Designing an antibody Fv against an archaeal CBS domain-containing protein

The site on this archaeal CBS domain-containing protein poses a mixed chemical problem. Exposed backbone, nonpolar side chains and charges of both signs lie close together, so a binder must cover the greasy parts without stranding the polar ones.

Target sequence: MLVRDVMVNDVVSVDAEATLNETCRIMGEKHVGSVIVTKSGKPEGIFTERDLLSKVITKNVDIGRGRVKDYMSAPLTVIRPDYELKEAARAMTQLHIRRLPVVENDRLVGIITSSDIVRAIANDPLEI

Starting Fv: VH: EVQLVESGGGLVQPGGSLRLSCAASGFDLSYYYLHWVRQAPGKGLEWVASIIPNTGITSYADSVKGRFTISADTSKNTAYLQMNSLRAEDTAVYYCARDSGRFIGGGLFYWGQGTLVTVSS VL: DIQMTQSPSSLSASVGDRVTITCRASQSIGFDLAWYQQKPGKAPKLLIYSADILHSGVPSRFSGSRSGTDFTLTISSLQPEDFATYYCQQTLYSEDGVMTFGQGTKVEIK

A model of the two together, with the target as the first chain:
């Protein structure tokens, strides 16, 4: 079973030059706890609710002027869509991360999470 | 333009210490994995250590664990390798390298020109 | 630990030859392999990453492929500037920190 078979194709992202206010509004409207930050379609980082709390709110940053690229988490680790699920799971465990953006030809094509892998296992436990 | 410049190499006696520096330009060190790779004279490449400056997560080869410390000062855009308890087998050219910062399966995209460390009586 | 067994250790070839270098991983590493070129007195230069992706600015005569745990670097038509030492590297990240290189392949003029 490959990453492409399990990944979510419709990834919520924002441009690196977006303001924190625009970014937070998108997160709220799309009901997501994080967004992929891109520059010219290339994934550069991730901005999470934890980043908002620890880097923005507690530091009294002006969300109207601050740019998401300056407060995002980086580096962003990505994976190819033709990797096996077990390799994605290994990477998440070894790097202590719960999500991997999926990139093909320098473009964001999806995202896979540890929950997606668990769900795939639950639906087909003999694939493990 | 991305550049990495190593410095701090030299001659040192066994048991001594040196600190290597890797000055980065053309990118923000905070957002990339940084590595030290060494090459003994006439030998192949050996990975030494890695750092993720944002998180402070570090990794070391078994041959240097407990003796070497990788660190970064993001305000100076510079990484360091503190080398203690040096041995003759640590004699090598030491390269600083930046990975892709993105890909699992990515390589070391940018390399410095290296700095020579000689451990000899 | 993942061991990378690179072969041959050296080879002699003429300009225009097709050159093939192989690297075998001791266990599955997916596509987590890179290839480097190094000339004497110079830093290594990345050629191929993710097993088969050509790095920007590298000539198209270089290619990489994967078959299971066997990885191949191919130079389709050797040029004078291609006489160098080539290394593979296992690039699978882990907190245990082991990123291993093959021992190298020296490509010499015949």
């Amino acid at each position: 079973m490959l990453v492409r078979d399990v990944m979510v194709n419709d990834v919520v992202s924002v441009d690196a030059e977006a303001t924190l206010n625009e970014t937070c509004r998108i997160m709220g409207e799309k009901h997501v706890g994080s967004v992929i930050v891109t520059k010219s379609g290339k994934p550069e980082g991730i901005f999470t609710e934890r980043d908002l709390l620890s880097k923005v709110i507690t530091k009294n940053v002006d969300i109207g002027r601050g740019r998401v690229k300056d407060y995002m988490s980086a580096p962003l680790t990505v994976i190819r869509p033709d990797y096996e699920l077990k390799e994605a799971a290994r990477a998440m465990t070894q790097l202590h991360i719960r999500r991997l953006p999926v990139v093909e030809n320098d473009r964001l094509v999806g995202i896979i999470t540890s929950s997606d892998i668990v769900r795939a296992i639950a639906n087909d436990p003999l694939e493990i | 333009e991305v550049q990495l410049v190593e410095s701090g190499g030299g001659l040192v006696q066994p048991g001594g210490s040196l600190r290597l520096s890797c000055a980065a330009s053309g990118f923000d060190l905070s957002y990339y994995y940084l590595h030290w790779v060494r090459q003994a004279p006439g030998k192949g490449l050996e990975w030494v250590a890695s750092i993720i400056p944002n998180t402070g997560i570090t990794s070391y080869a078994d041959s240097v664990k407990g003796r070497f410390t990788i660190s970064a000062d993001t305000s100076k855009n510079t990484a360091y390798l503190q080398m203690n308890s040096l041995r003759a087998e640590d004699t090598a050219v030491y390269y600083c390298a930046r990975d892709s910062g993105r890909f699992i399966g990515g390589g070391l995209f940018y390399w410095g020109q290296g700095t020579l460390v000689t451990v000899s009586s | 630990d993942i061991q990378m067994t690179q072969s041959p250790s050296s080879l002699s070839a003429s300009v225009g030859d097709r050159v093939t270098i192989t690297c075998r991983a001791s266990q599955s590493i997916g596509f987590d392999l890179a290839w480097y070129q190094q000339k004497p007195g110079k830093a290594p230069k990345l050629l191929i990453y993710s097993a088969d992706i050509l790095h920007s600015g590298v000539p198209s005569r270089f290619s990489g492929s994967r078959s299971g745990t066997d990885f191949t670097l191919t130079i389709s038509s050797l040029q004078p500037e291609d006489f160098a030492t080539y290394y593979c590297q296992q690039t699978l990240y882990s907190e245990d920190g082991v990123m291993t290189f093959g021992q190298g392949t020296k490509v010499e003029i015949k």

All structures and binding effects here are computed, and only experiments could confirm them. Numbering is sequential along each chain; binder residues are marked VH or VL, and unmarked residues are the target's.

The starting Fv is the first running best. Its CDR-H3 pairs backbone to backbone with Val78, while CDR-L1 and CDR-L2 meet the surface around Arg80 and Tyr83.

Step 1 puts VH Ser30→Met + VH Gly105→Gln + VL Ser28→Leu + VL Asp52→Asn in the Fv: a poorer predicted binder than the running best. Neither serine has a steady partner, but VL Asp52 forms a salt bridge with Arg80, and VH Gly105 grazes Tyr83. The variant cannot be placed reliably, so lost charge pairing and crowding are only possible causes.

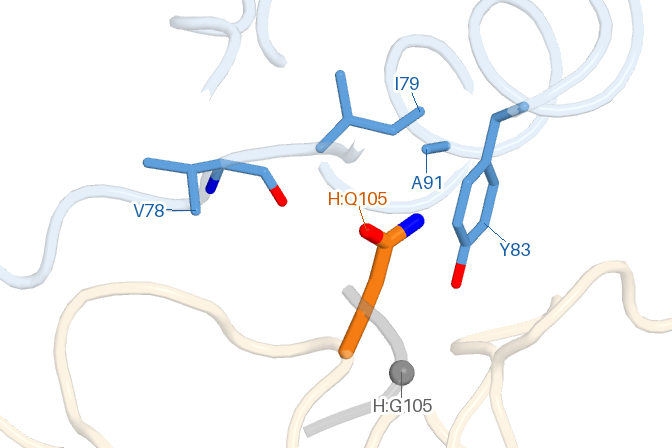
VH Gly105→Gln, overlaid on the earlier pose near Val78, Ile79, Tyr83 and Ala91, with the old side chain gray, the new orange and target residues blue. These views use one predicted model apiece and draw its polar contacts as dashes; the description keeps to bonds found in a majority of the models.

In step 2, the model says VH Asn54→Ser + VL Ser28→Glu + VL Phe31→Ile + VL Tyr93→Phe weakens the interface. VL Phe31 lies against Arg80, Asp82 and Tyr83, and VL Tyr93 against Leu95. The new contacts are uncertain, but isoleucine, branched near its backbone, may cover the first patch less well than a ring.

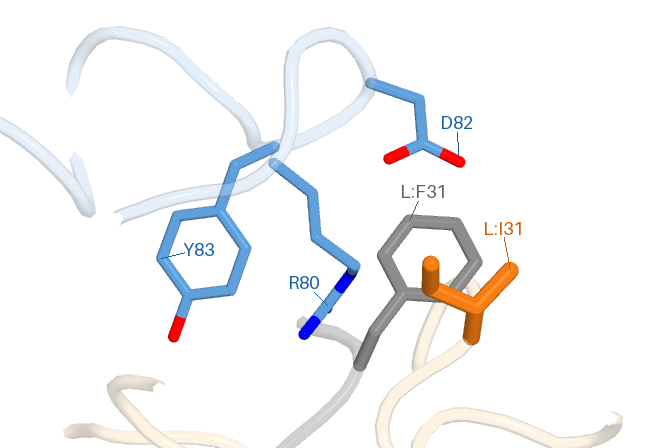
VL Phe31→Ile beside Arg80, Asp82 and Tyr83.

The bottom line on step 3, VH Gly101→Asn + VL Phe31→His + VL Tyr93→Asp, is poorer predicted binding. No dependable arrangement emerges. The same two VL packing residues become more polar, and an aspartate facing Leu95 would plausibly shed water for little return.

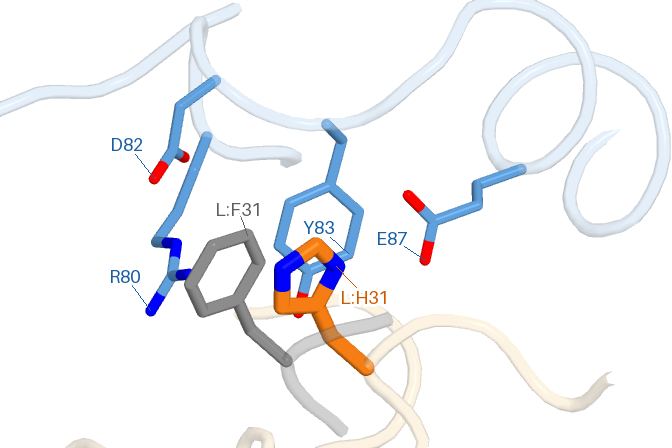
VL Phe31→His beside Arg80, Asp82, Tyr83 and Glu87.

The step 4 variant, VH Phe103→Tyr + VL Tyr93→Leu + VL Glu95→Pro, is expected to bind more strongly than the running best. VH Tyr103 stays against Val78 and trades contact with the target's Val103 for a hydrogen bond to Asp106, which suits its added hydroxyl. VL Leu93 leaves Leu95 and brushes Arg90, while VL Pro95 only skims Gln94, as the glutamate does. The new bond may explain the gain, and all three mutations are kept.

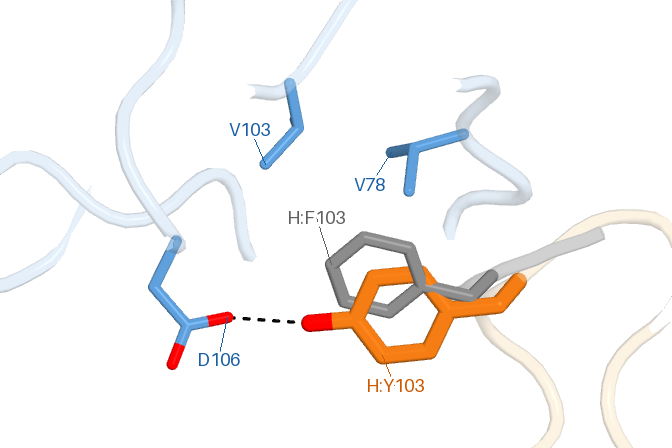
VH Phe103→Tyr with the target's Val78, Val103 and Asp106.

In step 5, VH Tyr31→Ala + VH Tyr33→Leu + VH Ile104→Trp + VL Phe31→Glu makes for a far worse predicted binder. The tyrosines cover Pro75 and Leu95, and VH Ile104 nestles among Thr77, Ile79, Ala91 and Leu100. Tryptophan may be too large there, and glutamate may be repelled by Asp82, though the modelled complex is too uncertain to tell.

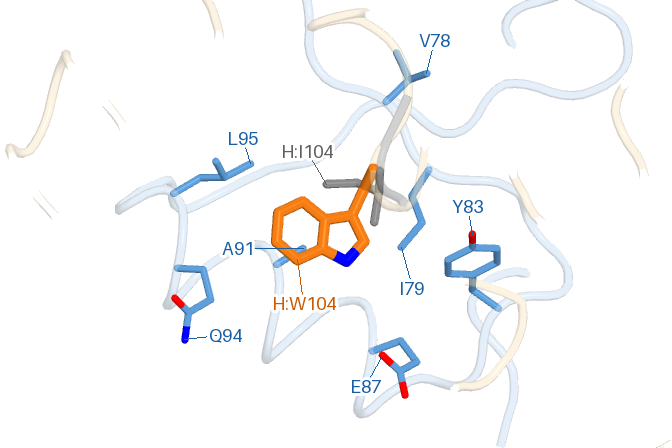
VH Ile104→Trp among Val78, Ile79, Tyr83, Ala91 and Leu95.

The step 6 form, VH Ile104→Asn + VL Phe31→Thr, is predicted to perform far worse than the running best. It has no well-defined placement. Asparagine is close to isoleucine in size, suggesting that the trouble is polarity beside Ile79 and Ala91, loss of the ring over Tyr83, or both.

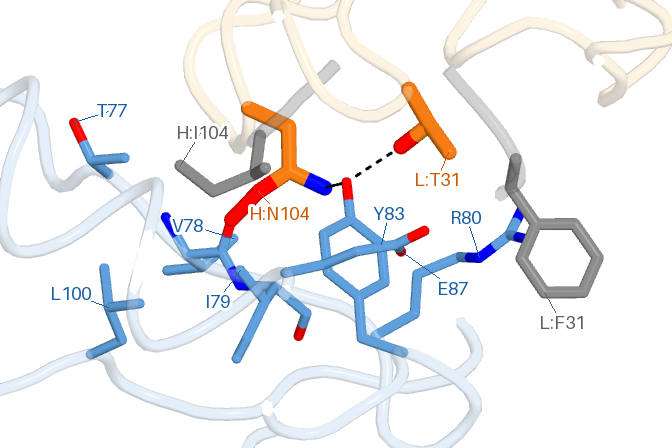
VH Ile104→Asn + VL Phe31→Thr near Thr77, Ile79, Arg80, Tyr83 and Leu100.

Step 7 introduces VH Arg102→Lys + VL Gly30→Ala + VL Asp52→Asn: predicted binding about on par with the running best. VH Lys102 preserves the backbone pairing with Val78. VL Ala30 rests on Tyr83 and Glu87 in place of a backbone hydrogen bond to Glu87, and VL Asn52 reduces the Arg80 salt bridge to a hydrogen bond. New contacts elsewhere, including a salt bridge from VL Arg66 to Glu87, may compensate. The mutations are not kept.

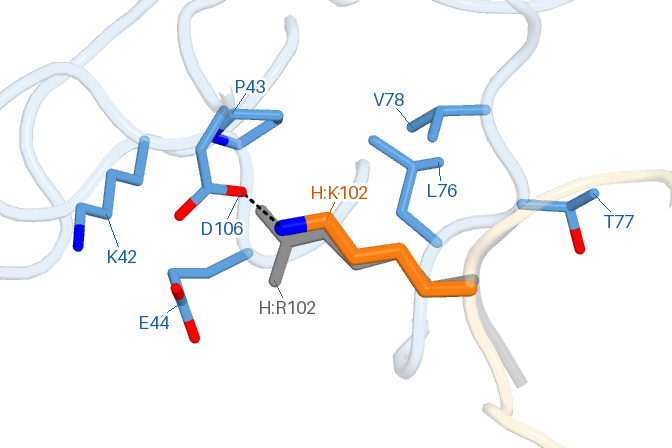
VH Arg102→Lys near Lys42, Pro43, Leu76 and Val78.

In step 8, the model says VH Tyr31→Asn + VH Tyr33→Phe + VH Gly101→Asn + VL Pro95→Glu leaves the interface about as strong. VH Asn31 and VH Phe33 still cover Pro75 and Leu95, so neither tyrosine hydroxyl seems essential. VH Asn101 adds a backbone hydrogen bond to Thr77, and VL Glu95 stays at the fringe of Gln94. The running best is unchanged.

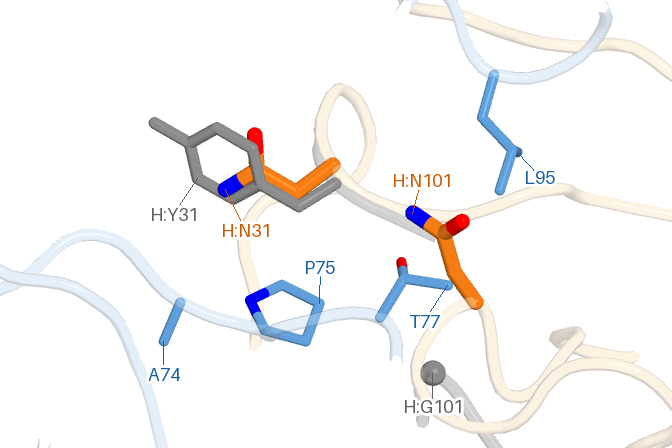
VH Tyr31→Asn + VH Gly101→Asn with Ala74, Pro75, Thr77 and Leu95.

Step 9, VH Asn54→Arg + VL Asp32→Asn, comes down to improved predicted binding. Where VH Asn54 has no steady partner, the longer arginine hydrogen-bonds to the Leu95 backbone. VL Asn32 exchanges the aspartate's Tyr83 contacts for a hydrogen bond to Glu87, plausibly easing repulsion between two acids. Either mutation could account for the gain, and both carry forward.

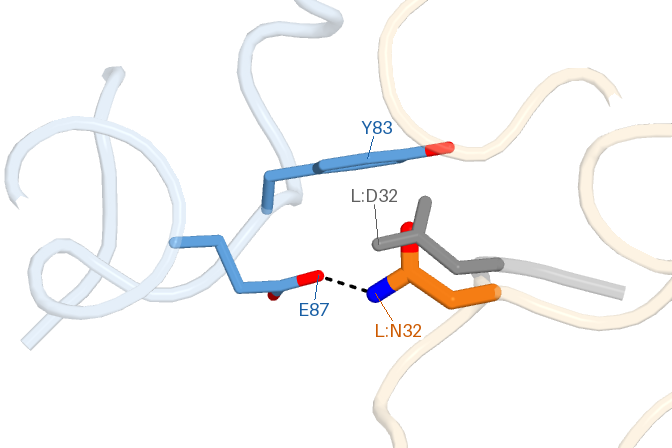
VL Asp32→Asn beside Tyr83 and Glu87.

The step 10 variant, VH Arg54→Gln + VL Ile29→Pro + VL Asp52→Glu + VL Leu93→Asp, is expected to bind far more weakly than the running best. Its geometry is unresolved. Glutamine may fall short of the Leu95 backbone, proline may distort CDR-L1 near Glu87, and glutamate may misalign the Arg80 salt bridge. Aspartate also replaces a leucine that by now lies against Arg90 and Ala91.

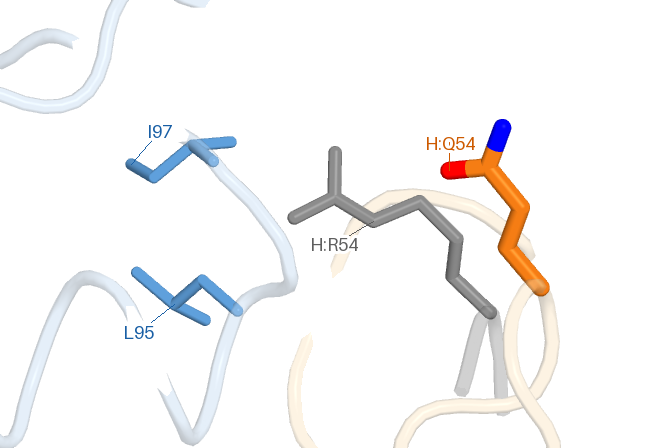
VH Arg54→Gln near Leu95 and Ile97.

In step 11, VH Gly101→Ile + VH Arg102→Tyr + VL Gly30→Asp + VL Phe31→Leu makes for a better predicted binder. VH Ile101 turns a glancing contact into a backbone hydrogen bond to Thr77. VH Tyr102 retains the bonds to the Pro43 and Val78 backbones and adds packing against Lys42, Leu76 and Val78, where a neutral ring may fit better than a positive charge.

VL Asp30 reaches Tyr83 and Glu84 and bonds to the latter's backbone, whereas glycine only brushes Glu87. VL Leu31 keeps Asp82 and Tyr83 covered and also meets Arg80, so a ring appears unnecessary there. All four are kept, their separate contributions unknown.

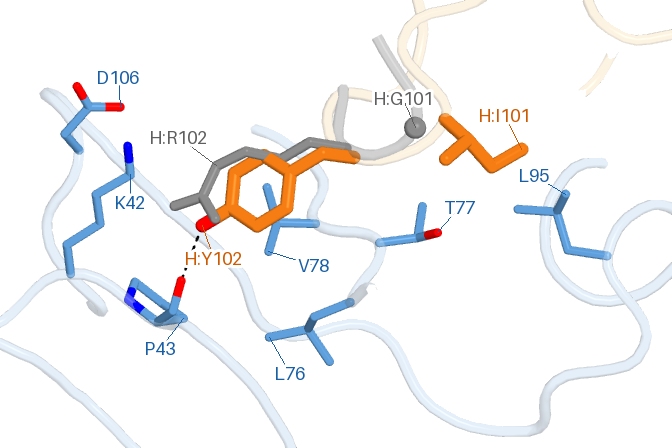
VH Arg102→Tyr + VH Gly101→Ile with Lys42, Pro43, Leu76, Thr77 and Val78.

The step 12 form, VH Tyr102→Ile + VH Tyr103→Thr + VL Leu31→Ser + VL Asp52→Gly, performs far worse than the running best in the prediction. No trustworthy complex results, but every side chain shrinks. That probably sacrifices ring packing around Val78, the Asp106 hydrogen bond and cover over Tyr83, and glycine cannot form the Arg80 salt bridge.

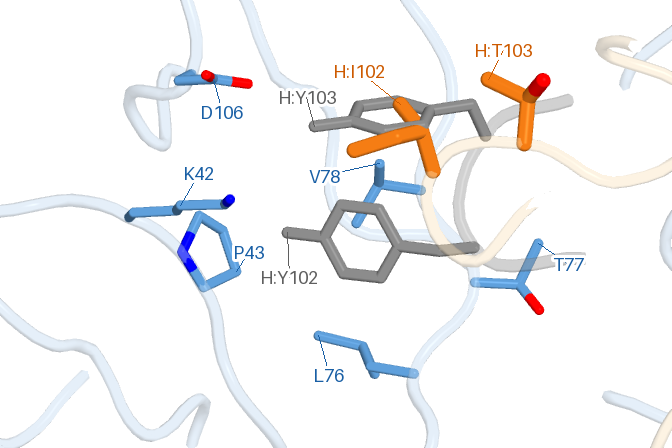
VH Tyr102→Ile + VH Tyr103→Thr, overlaid on the earlier pose near Lys42, Leu76, Val78 and Asp106.

Step 13 brings in VL Leu31→Val + VL Asp52→Glu + VL Leu93→Thr + VL Ser94→Tyr: a much poorer predicted binder than the running best. VL Leu31 and VL Asp52 both engage Arg80, while VL Leu93 and VL Ser94 sit loosely by Gln94. The new contacts cannot be assigned, but a shorter nonpolar group and a longer acid may spoil the fit around Arg80.

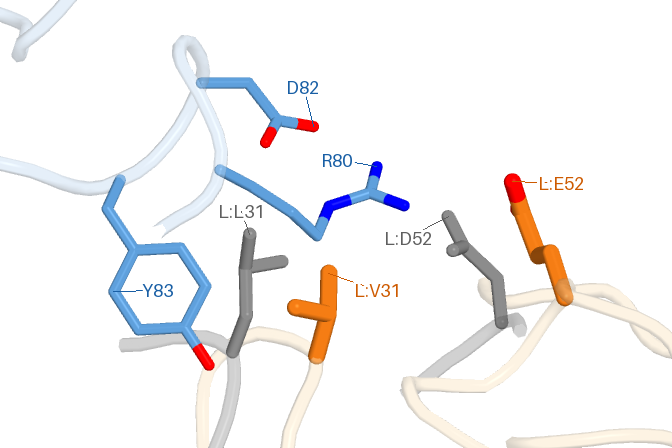
VL Leu31→Val + VL Asp52→Glu beside Arg80, Asp82 and Tyr83.

In step 14, the model says VH Thr55→Ile + VH Ile104→Val + VL Ser94→Thr strengthens the interface. VH Ile55 settles against Leu95 and His96, where threonine scarcely reaches His96. VH Val104 gives up Thr77 but retains Ile79, Tyr83, Ala91 and its backbone bonds, and VL Thr94 remains peripheral. Added nonpolar contact at VH 55 is a plausible cause, and all three carry forward.

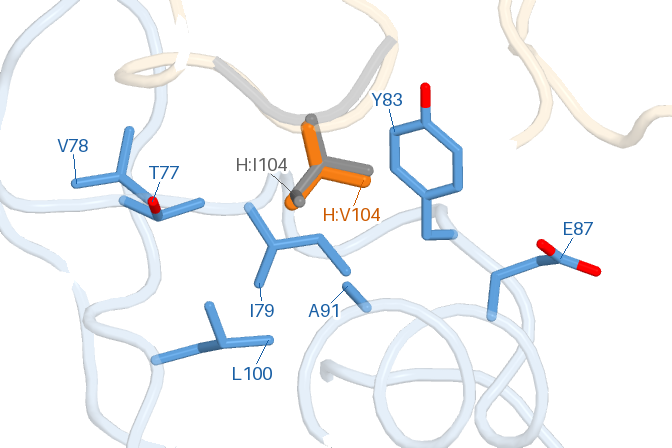
VH Ile104→Val among Thr77, Val78, Ile79, Tyr83 and Ala91.

The upshot of step 15, VH Asp28→Thr + VH Leu29→Val + VH Ile57→Lys + VL Ile53→Lys, is improved predicted binding. VH Lys57 converts a faint contact with Gln94 into a hydrogen bond, which may help. VH 28 and VH 29 have no steady target contact before or after. VL Lys53 lies against Arg80 as isoleucine does, but brings like charges together, so the contacts explain the result only partly. All four are kept.

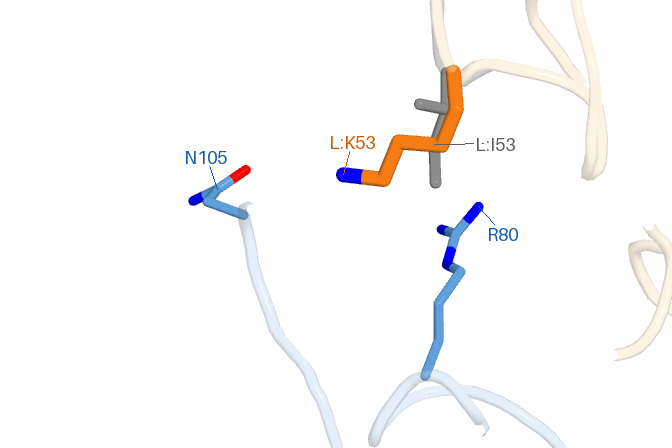
VL Ile53→Lys near Arg80 and Asn105.

The best design overall combines steps 4, 9, 11, 14 and 15. Its interface is modelled with confidence, and it is predicted to bind far better than the starting Fv.

Final Fv: VH: EVQLVESGGGLVQPGGSLRLSCAASGFTVSYYYLHWVRQAPGKGLEWVASIIPRIGKTSYADSVKGRFTISADTSKNTAYLQMNSLRAEDTAVYYCARDSIYYVGGGLFYWGQGTLVTVSS VL: DIQMTQSPSSLSASVGDRVTITCRASQSIDLNLAWYQQKPGKAPKLLIYSADKLHSGVPSRFSGSRSGTDFTLTISSLQPEDFATYYCQQTLLTPDGVMTFGQGTKVEIK

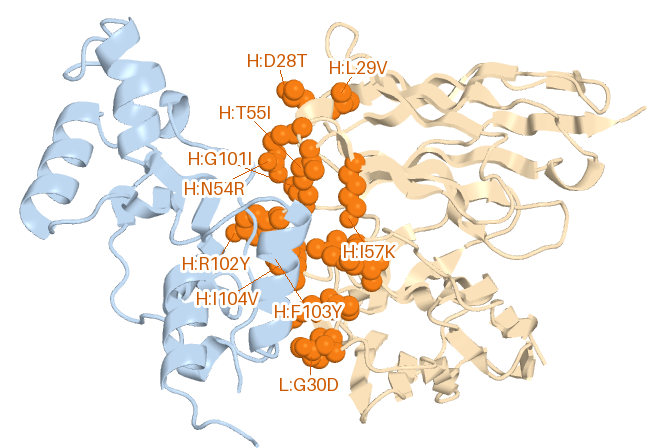
The final complex, with the target pale blue, the binder pale orange and side chains that differ from the start as orange spheres.

Because mutations come in groups, the preferences at single positions are inferences. The predictions favor a CDR-H3 whose backbone pairs with Val78, with tyrosine at VH 102 against Lys42 and Leu76, tyrosine at VH 103 bonding to Asp106, and valine or isoleucine at VH 104 against Ile79 and Ala91. Along Gln94 to His96, they favor long hydrogen-bond donors at VH 54 and VH 57, with a nonpolar residue at VH 55. On the other chain, they favor leucine or phenylalanine at VL 31 over Tyr83, a neutral amide at VL 32 facing Glu87, aspartate at VL 52 for Arg80, and leucine at VL 93.

The choices to avoid, seen only in poorer predicted binders, are bulky or polar residues at VH 104, loss of the rings at VH 102 and VH 103 together, polar or beta-branched residues at VL 31, glutamate or glycine at VL 52, and aspartate at VL 93.